A binder for this bacterial Immunity 26/phosphotriesterase HocA family protein faces a chemical problem: the site is made largely of loops, where greasy side chains lie among polar groups and exposed backbone. It must cover the former while leaving the latter with hydrogen-bond partners.

Target: MSKKQRRTIGSIFKLPVDDYFVHGQILDDTEIVVFDTKGRKIEDPGEIVLQPILFRVSANSDAILDGHWLKIGKAKISKELSKPIPRYIQDALSPDKYEIYERGVTRKATRDECLGLECVAVWAVNHVTDRVRDHYNGVPNVWLQQCTLQC

Starting binder, 70 residues: MKHVKVKVRDEDGNERVHEFDQPDDSDYPPQFLSIIYDRGSDLDDLIGSPKDFELYSGTRVRVEVEVEDA

Predicted structure:
């Protein structure tokens, strides 16, 4: 199936969730941001990017390339969203070893430095959808819990 | 519902097992997909067919996946 879209930085997209949708923006470094736009009757990209941010994640590129999230326009990426978010890596073999990943670079880190950070991960379409749904239902998201380092 | 075990072993025999439960028709959890940092591999490809990876630390490991029905 060839429902083709290109991954263009700055593009605004619709992200369907059950019987509603929200909006997001394609960012640098495989990331996307999701905005708090459930139930908002806005379609102007410039207005969408002014709405509150729900979260940022690295998302599997097939979300855009295969048309799961349909592009509806483009807007400038804000200064805040141009800044990298640090994420942690817990070594898959040695659980006492941590690193912080930021903009393609890793450095050794203590567990304390990683507290509250999300892990390095690539989110599938369904897991991003789950995170949005859980947010609006006011319940914890299991994928976020697994990916966030807790005390 | 299926129970997934991801076994990670280095060349010296050090081993760790990561475990989680997975709905039968759902994608694997985000954190698990980053354990081995391999954008091209499906966990289903590793069941019974161990594969070598390099961790962010530079450590070479072999990863094997076992799946059990819940």
């Amino acid at each position: 199936m060839s429902k083709k879209q290109r991954r263009t930085i700055g593009s605004i997209f619709k992200l369907p969730v059950d019987d509603y949708f929200v909006h997001g923006q394609i960012l640098d470094d495989t990331e996307i941001v999701v905005f708090d736009t459930k139930g908002r009757k806005i379609e102007d990209p410039g207005e969408i990017v002014l709405q509150p941010i729900l979260f940022r994640v690295s998302a599997n590129s097939d979300a855009i390339l295969d048309g799961h999230w349909l592009k509806i326009g483009k807007a400038k990426i804000s200064k805040e969203l141009s800044k990298p978010i640090p994420r942690y890596i817990q070594d898959a073999l040695s659980p006492d070893k941590y690193e912080i990943y930021e903009r393609g670079v890793t450095r050794k880190a203590t567990r304390d430095e990683c507290l509250g950070l999300e892990c390095v991960a690539v989110w599938a379409v369904n897991h991003v959808t789950d995170r949005v749904r859980d947010h609006y239902n006011g319940v914890p998201n299991v994928w976020l819990q697994q990916c966030t380092l807790q005390c | 519902m299926k129970h997934v075990k991801v076994k990670v072993r280095d060349e010296d025999g050090n081993e760790r097992v990561h475990e989680f439960d997975q709905p039968d028709d759902s994608d694997y959890p985000p954190q698990f997909l980053s354990i081995i940092y391999d954008r091209g591999s499906d966990l289903d490809d590793l069941i019974g067919s161990p594969k070598d990876f390099e961790l962010y630390s530079g450590t070479r490991v072999r990863v094997e996946v076992e799946v059990e029905d819940a």

All structures and effects here come from computation, and none from experiment. Every change is to the binder, and a step enters the working design only if it strengthens the modelled interaction.

## Step 1: Strand and loops

Q: What does R16->E/D27->E/P29->T/Y56->K do?

A: The modelled interaction gets weaker. Originally, R16 rests on target L93 and P95, D27 on target A124, P29 on target W143, and Y56 on target I89, T106 and V120. The variant cannot be placed reliably, so its contacts are unknown.

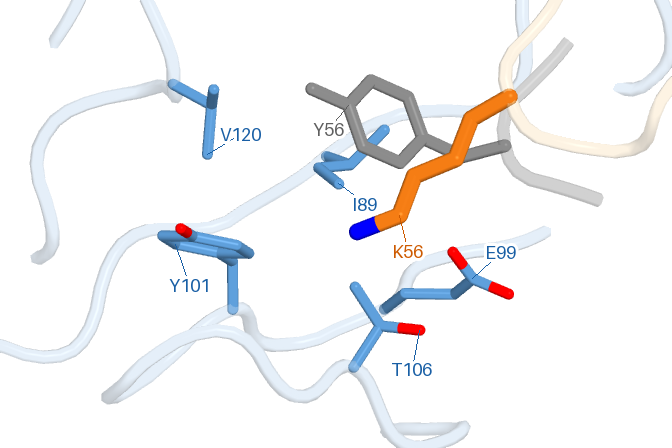
Y56->K near target I89, Y101, T106 and V120, with the old side chain gray, the new one orange and the target blue. Throughout, dashed lines are the polar contacts of just the one model drawn; some don't hold up in repeat predictions, and the text doesn't count them.

## Step 2: Another combination

Q: How does V8->M/S26->Q/D27->N/Y56->K fare?

A: It is computed to be unfavorable, again without a trustworthy pose. Beforehand, V8 lies against target A92 and L93, and S26 grazes target H127. Both steps so far put lysine on the largely nonpolar patch under Y56, a possible cost, though neither isolates it.

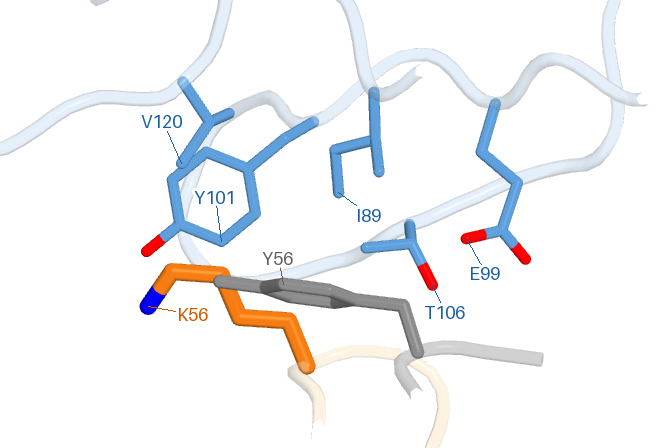
Y56->K beside target I89, E99, Y101, T106 and V120.

## Step 3: Position 39

Q: What follows from R39->A in the first helix?

A: The modelled interaction gets stronger, and A39 joins the working design. Neither side chain keeps contact with the target, so the effect is presumably indirect. Binder R16 gains a hydrogen bond to the backbone of target D91, and P30 a backbone bond with target V122. D27 trades its backbone bond to target H127 for packing.

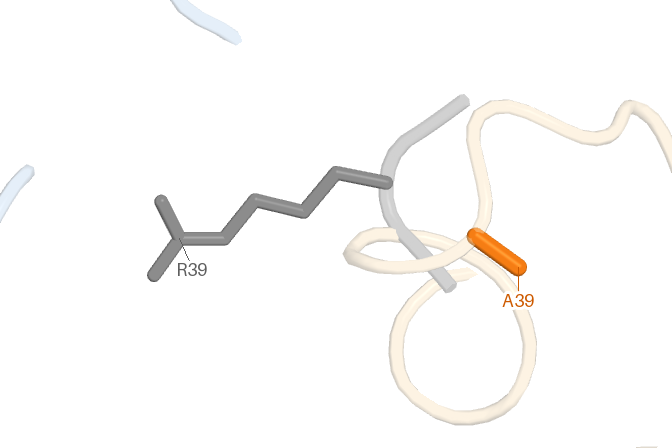
R39->A, with the old binder laid onto the new pose and no target residue close enough to draw.

## Step 4: Around the prolines

Q: What about R16->K/D27->E/P29->V/P30->K?

A: This is predicted to be very harmful. The pose shifts: V29 and K30 lose the prolines' contacts with target W143, and K30 also leaves target V122, W123 and H127. E27 only brushes the target, while K16 lies on target A92 and L93. Losing compact rings from an aromatic surface is a plausible cause.

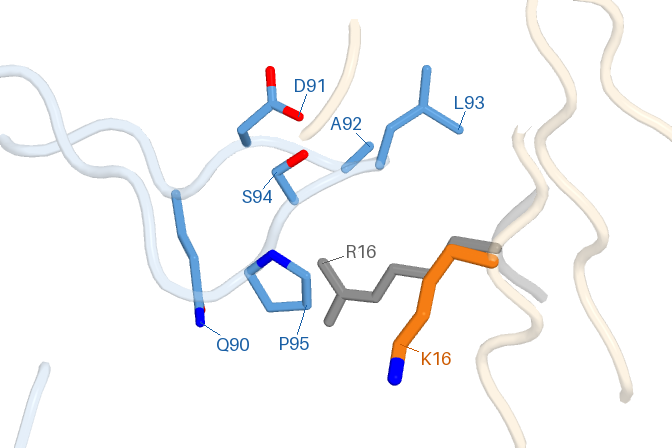
R16->K beside target D91, A92, L93 and P95.

## Step 5: Position 16

Q: What does R16->T do in the second strand?

A: It is predicted to be harmless, with no gain to keep. Threonine gives up target P95 and the bond to target D91, but still touches target L93 and hydrogen-bonds to its backbone. A long, positive side chain seems dispensable here.

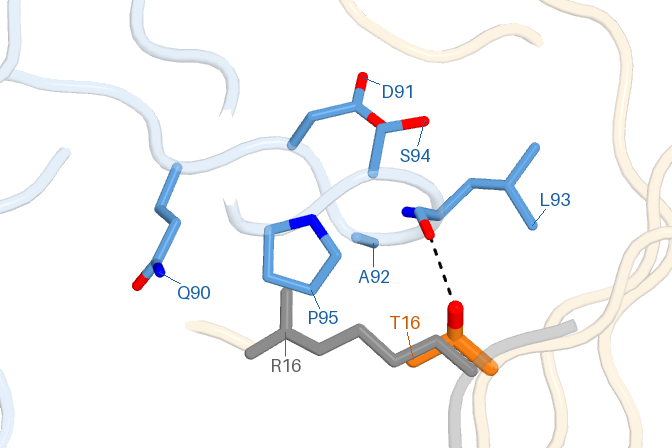
R16->T beside target D91, L93 and P95.

## Step 6: Position 34

Q: How does S34->Q in the first helix compare?

A: The modelled interaction holds level, so serine stays. Glutamine loses serine's hydrogen bond to the backbone of target V120, but extends the packing from target V120 and A121 to V122. The two effects may cancel.

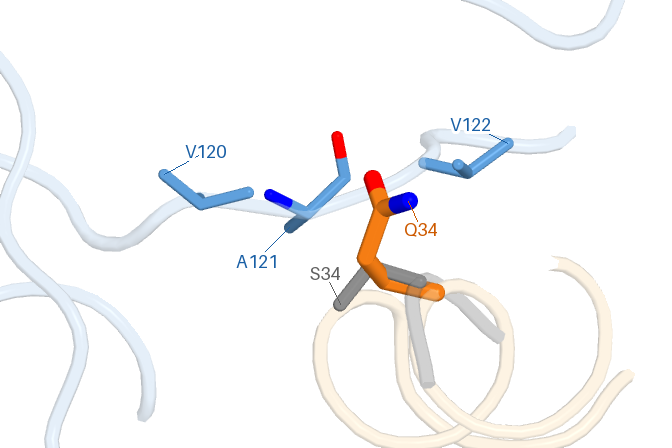
S34->Q against target V120, A121 and V122.

## Step 7: Position 14

Q: Does N14->D in the second strand matter?

A: It is computed to be neutral and is not kept. Both residues merely skim target L93, so the new charge probably has little to act on.

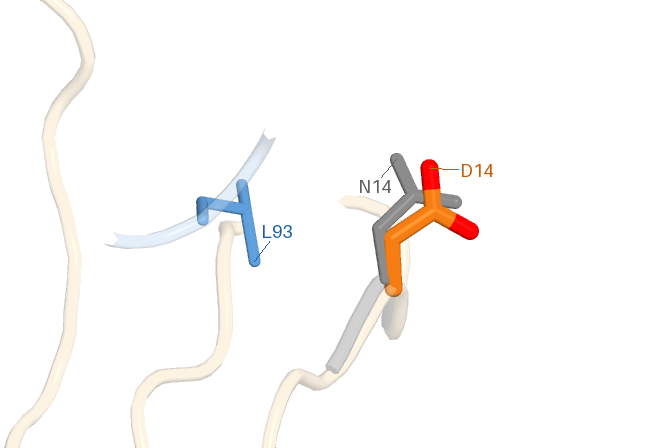
N14->D near target L93.

## Step 8: Position 27

Q: What comes of D27->S, in the loop before the first helix?

A: The modelled interaction is about unchanged, and aspartate remains. Serine leaves target A124, keeps touching target H127 and hydrogen-bonds to target N126. In this background, a negative charge appears unnecessary.

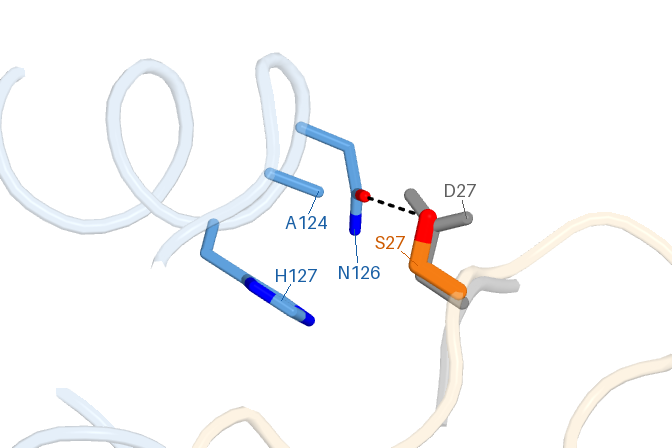
D27->S beside target A124, N126 and H127.

## Step 9: Position 33

Q: What is the effect of L33->F in the first helix?

A: The modelled interaction weakens. Like leucine, the ring meets only target V122, so its bulk finds no new partner. Binder D27 loses its packing on target H127, while hydrogen bonds appear elsewhere; these contacts do not clearly explain the decline.

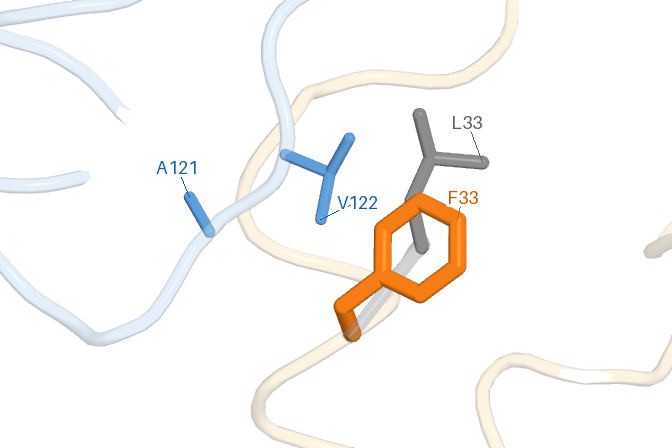
L33->F by target A121 and V122, with the old binder laid onto the new pose.

## Step 10: Strand, loop and helix

Q: How does R16->M/D27->Y/I35->P/Y37->K turn out?

A: The set is predicted to be harmful. M16 loses the bond to target D91, and K37 drops tyrosine's contact with target V122. Y27 reaches target N126, and P35 meets target D91 and A92. Proline may distort the helix, which would fit the loss of binder P30's backbone bond to target V122.

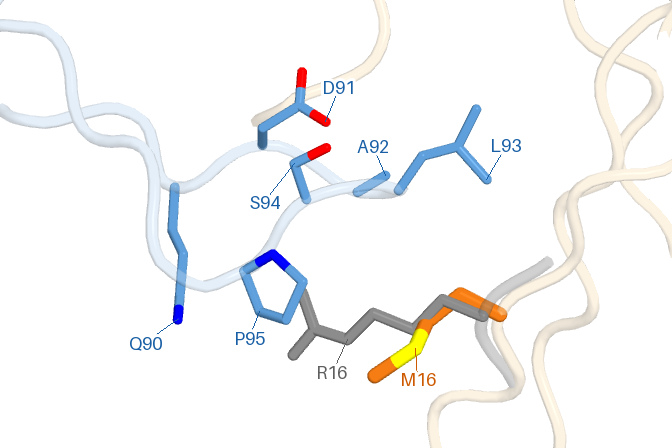
R16->M beside target D91, L93 and P95.

## Step 11: Across the interface

Q: What happens with V8->L/Y28->L/S34->Q/Y37->K?

A: The set is computed to be favorable, and all four changes enter the working design. L8 keeps target A92 but leaves L93, and L28 preserves the backbone bond to target H127. Q34 spans target V120 to V122, while K37 only grazes target N60 and V122. Binder S57 gains a backbone bond to target E99. S34->Q was neutral alone, and no single change can claim the gain.

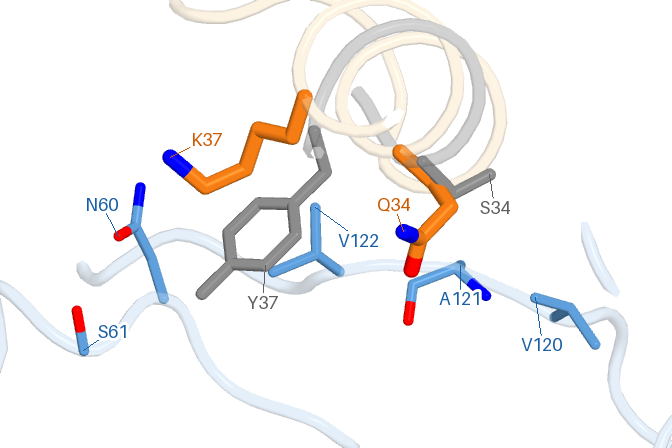
S34->Q/Y37->K near target N60, V120, A121 and V122.

## Step 12: Strand, helix and loop

Q: Where does L8->P/D10->A/K37->Q/Y56->E lead?

A: The modelled interaction gets much weaker. P8 touches target A92 and L93, and Q37 target V122, but A10 nearly lets go of target L93. E56 loses target Y101, and binder S57 its bond to target E99. Proline in a strand and a carboxylate near E99 are both plausible liabilities.

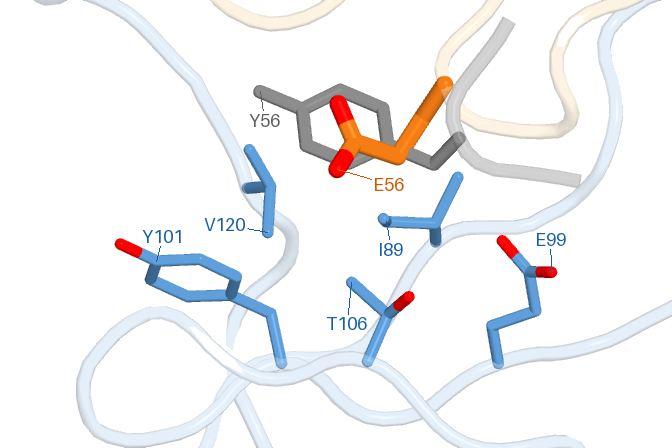
Y56->E among target I89, E99, Y101 and T106.

## Step 13: Rings and a serine

Q: What does H18->Y/D27->S/P30->F/Y56->F bring?

A: It is computed to be strongly unfavorable. Y18 keeps the bond to target A92's backbone, and S27 bonds to target H127, but the pose moves. F30 reaches target Q146 and C147 while losing the backbone bond with target V122. F56 exchanges target I89, Y101 and T106 for V120. The larger ring at 30 may push the binder out of register.

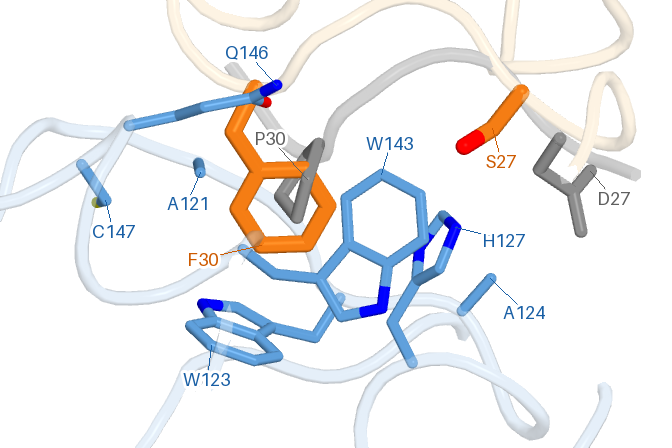
P30->F/D27->S near target W123, H127, W143, Q146 and C147.

## Step 14: Position 56

Q: What does the loop change Y56->Q do alone?

A: It is predicted to be harmful. Tyrosine covers target I89, Y101 and T106, whereas glutamine retains only I89, and neighboring binder S57 loses its bond to target E99. The broad ring probably supplies coverage that a flexible amide cannot.

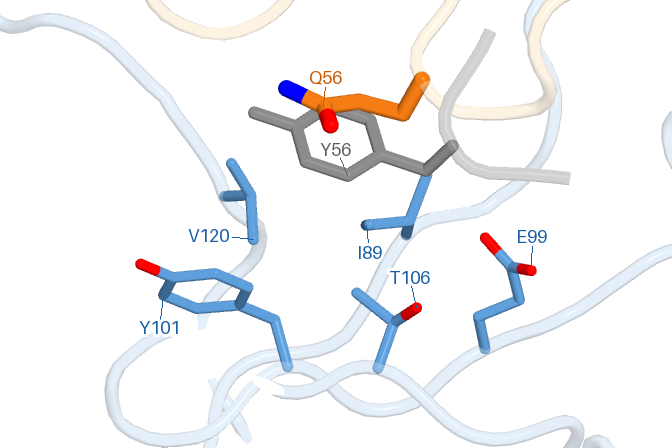
Y56->Q among target I89, E99, Y101 and T106.

## Step 15: Position 27 again

Q: And D27->N by itself?

A: The modelled interaction becomes far weaker. Asparagine leaves target A124 and just brushes target W143. Farther away, binder L8 loses target A92, and R16 loses target L93 and P95. Since serine was tolerated in an earlier background, lost charge is an incomplete explanation; the change seems to unsettle the wider fit.

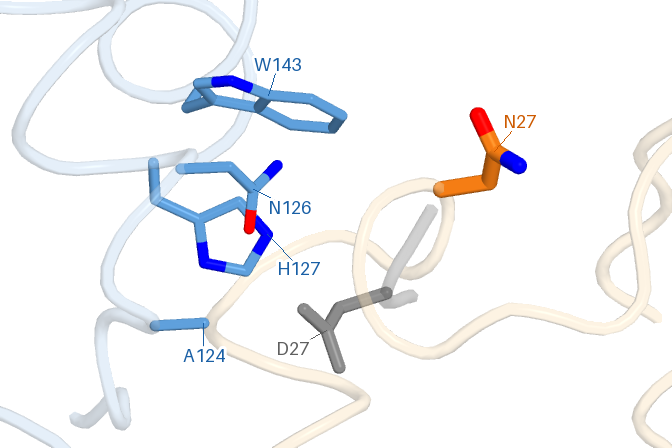
D27->N near target A124, N126, H127 and W143.

## Step 16: Position 8

Q: How does L8->M in the first strand fare?

A: It is computed to be unfavorable. Both side chains rest on target A92, and binder L55 and V61 even gain contacts. The contacts do not explain this result, though methionine's flexibility might carry a cost.

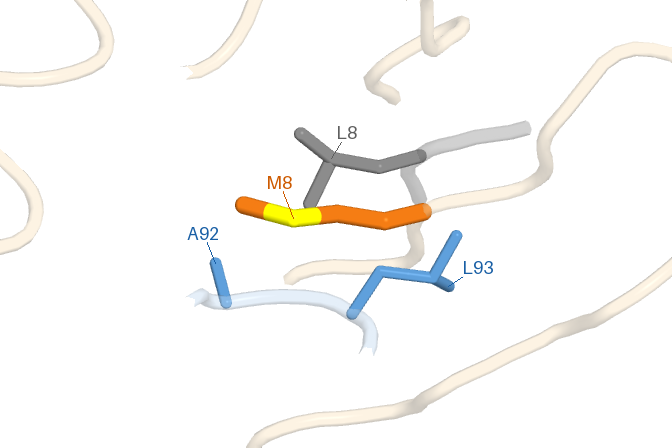
L8->M beside target A92 and L93.

## Step 17: Strand and helices

Q: What results from L8->V/Q31->N/Q34->I/D44->E?

A: The combination is predicted to be very harmful. V8 regains target L93, N31 settles on target C119, and position 44 stays clear of the target. I34 holds only target V120, giving up A121 and V122, and binder S57 loses its bond to target E99. The shorter reach at 34 may contribute.

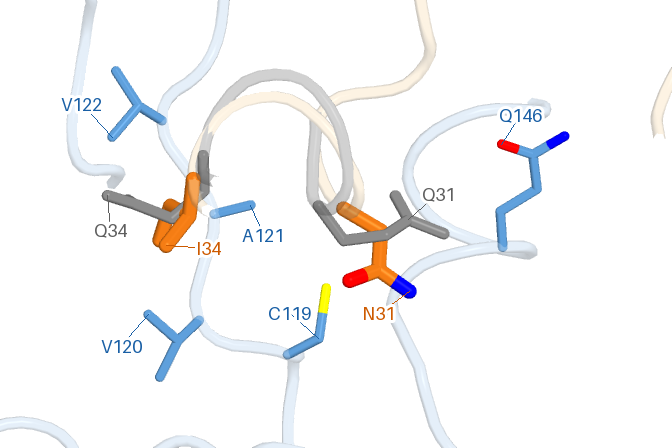
Q34->I/Q31->N near target C119, V120, A121, V122 and Q146.

## Step 18: Strand and first helix

Q: What is the outcome of D10->A/P30->M/Q31->L/Q34->S?

A: The modelled interaction weakens sharply. M30 loses proline's packing on target W123 and W143 and its backbone bond with target V122. A10 loosens from target L93, and S34 from target V122, while L31 finds target Q146 and C147. Proline's removal is a likely contributor, but is not isolated.

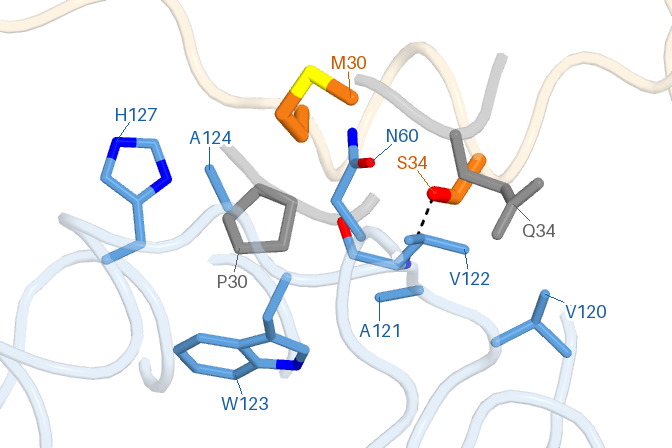
P30->M/Q34->S near target V120, V122, W123 and H127.

## What the target wants

The best design comes from step 11 and carries V8->L/Y28->L/S34->Q/Y37->K/R39->A. Its modelled interaction is far stronger than the starting binder's, with a confidently predicted interface.

Final binder: MKHVKVKLRDEDGNERVHEFDQPDDSDLPPQFLQIIKDAGSDLDDLIGSPKDFELYSGTRVRVEVEVEDA

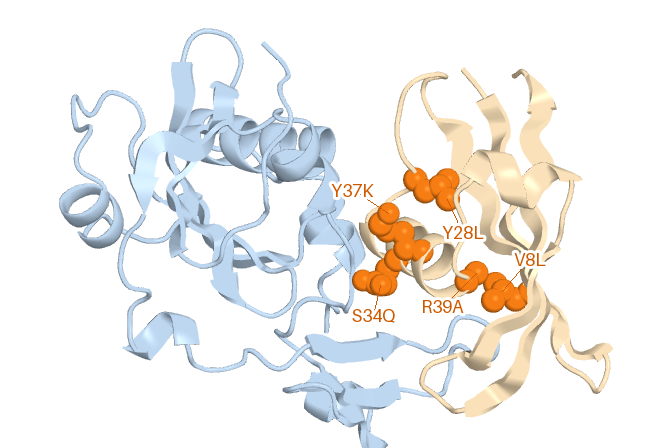
The final complex, with the target pale blue, the binder pale orange and side chains that differ from the start as orange spheres.

The predictions favor a binder that holds three patches. At target W123, H127 and W143, they favor compact prolines at binder 29 and 30, with backbone bonds from 28 to target H127 and from 30 to target V122. Alongside, L33 and Q34 cover the target's V120 to V122 stretch. At target I89, Y101 and T106, they favor tyrosine at 56, with S57 bonding to target D91 and E99. At target A92 and L93, they favor leucine at 8, supported by D10, R16 and the H18 hydrogen bond, although 16 also accepts threonine. Away from the contacts, alanine is preferred to arginine at 39.

Single changes argue against methionine at 8, asparagine at 27, phenylalanine at 33 and glutamine at 56. With less certainty, because they were tested only in combinations, the predictions also discourage replacing P30, putting a charge at 56, and introducing proline at 8 or 35.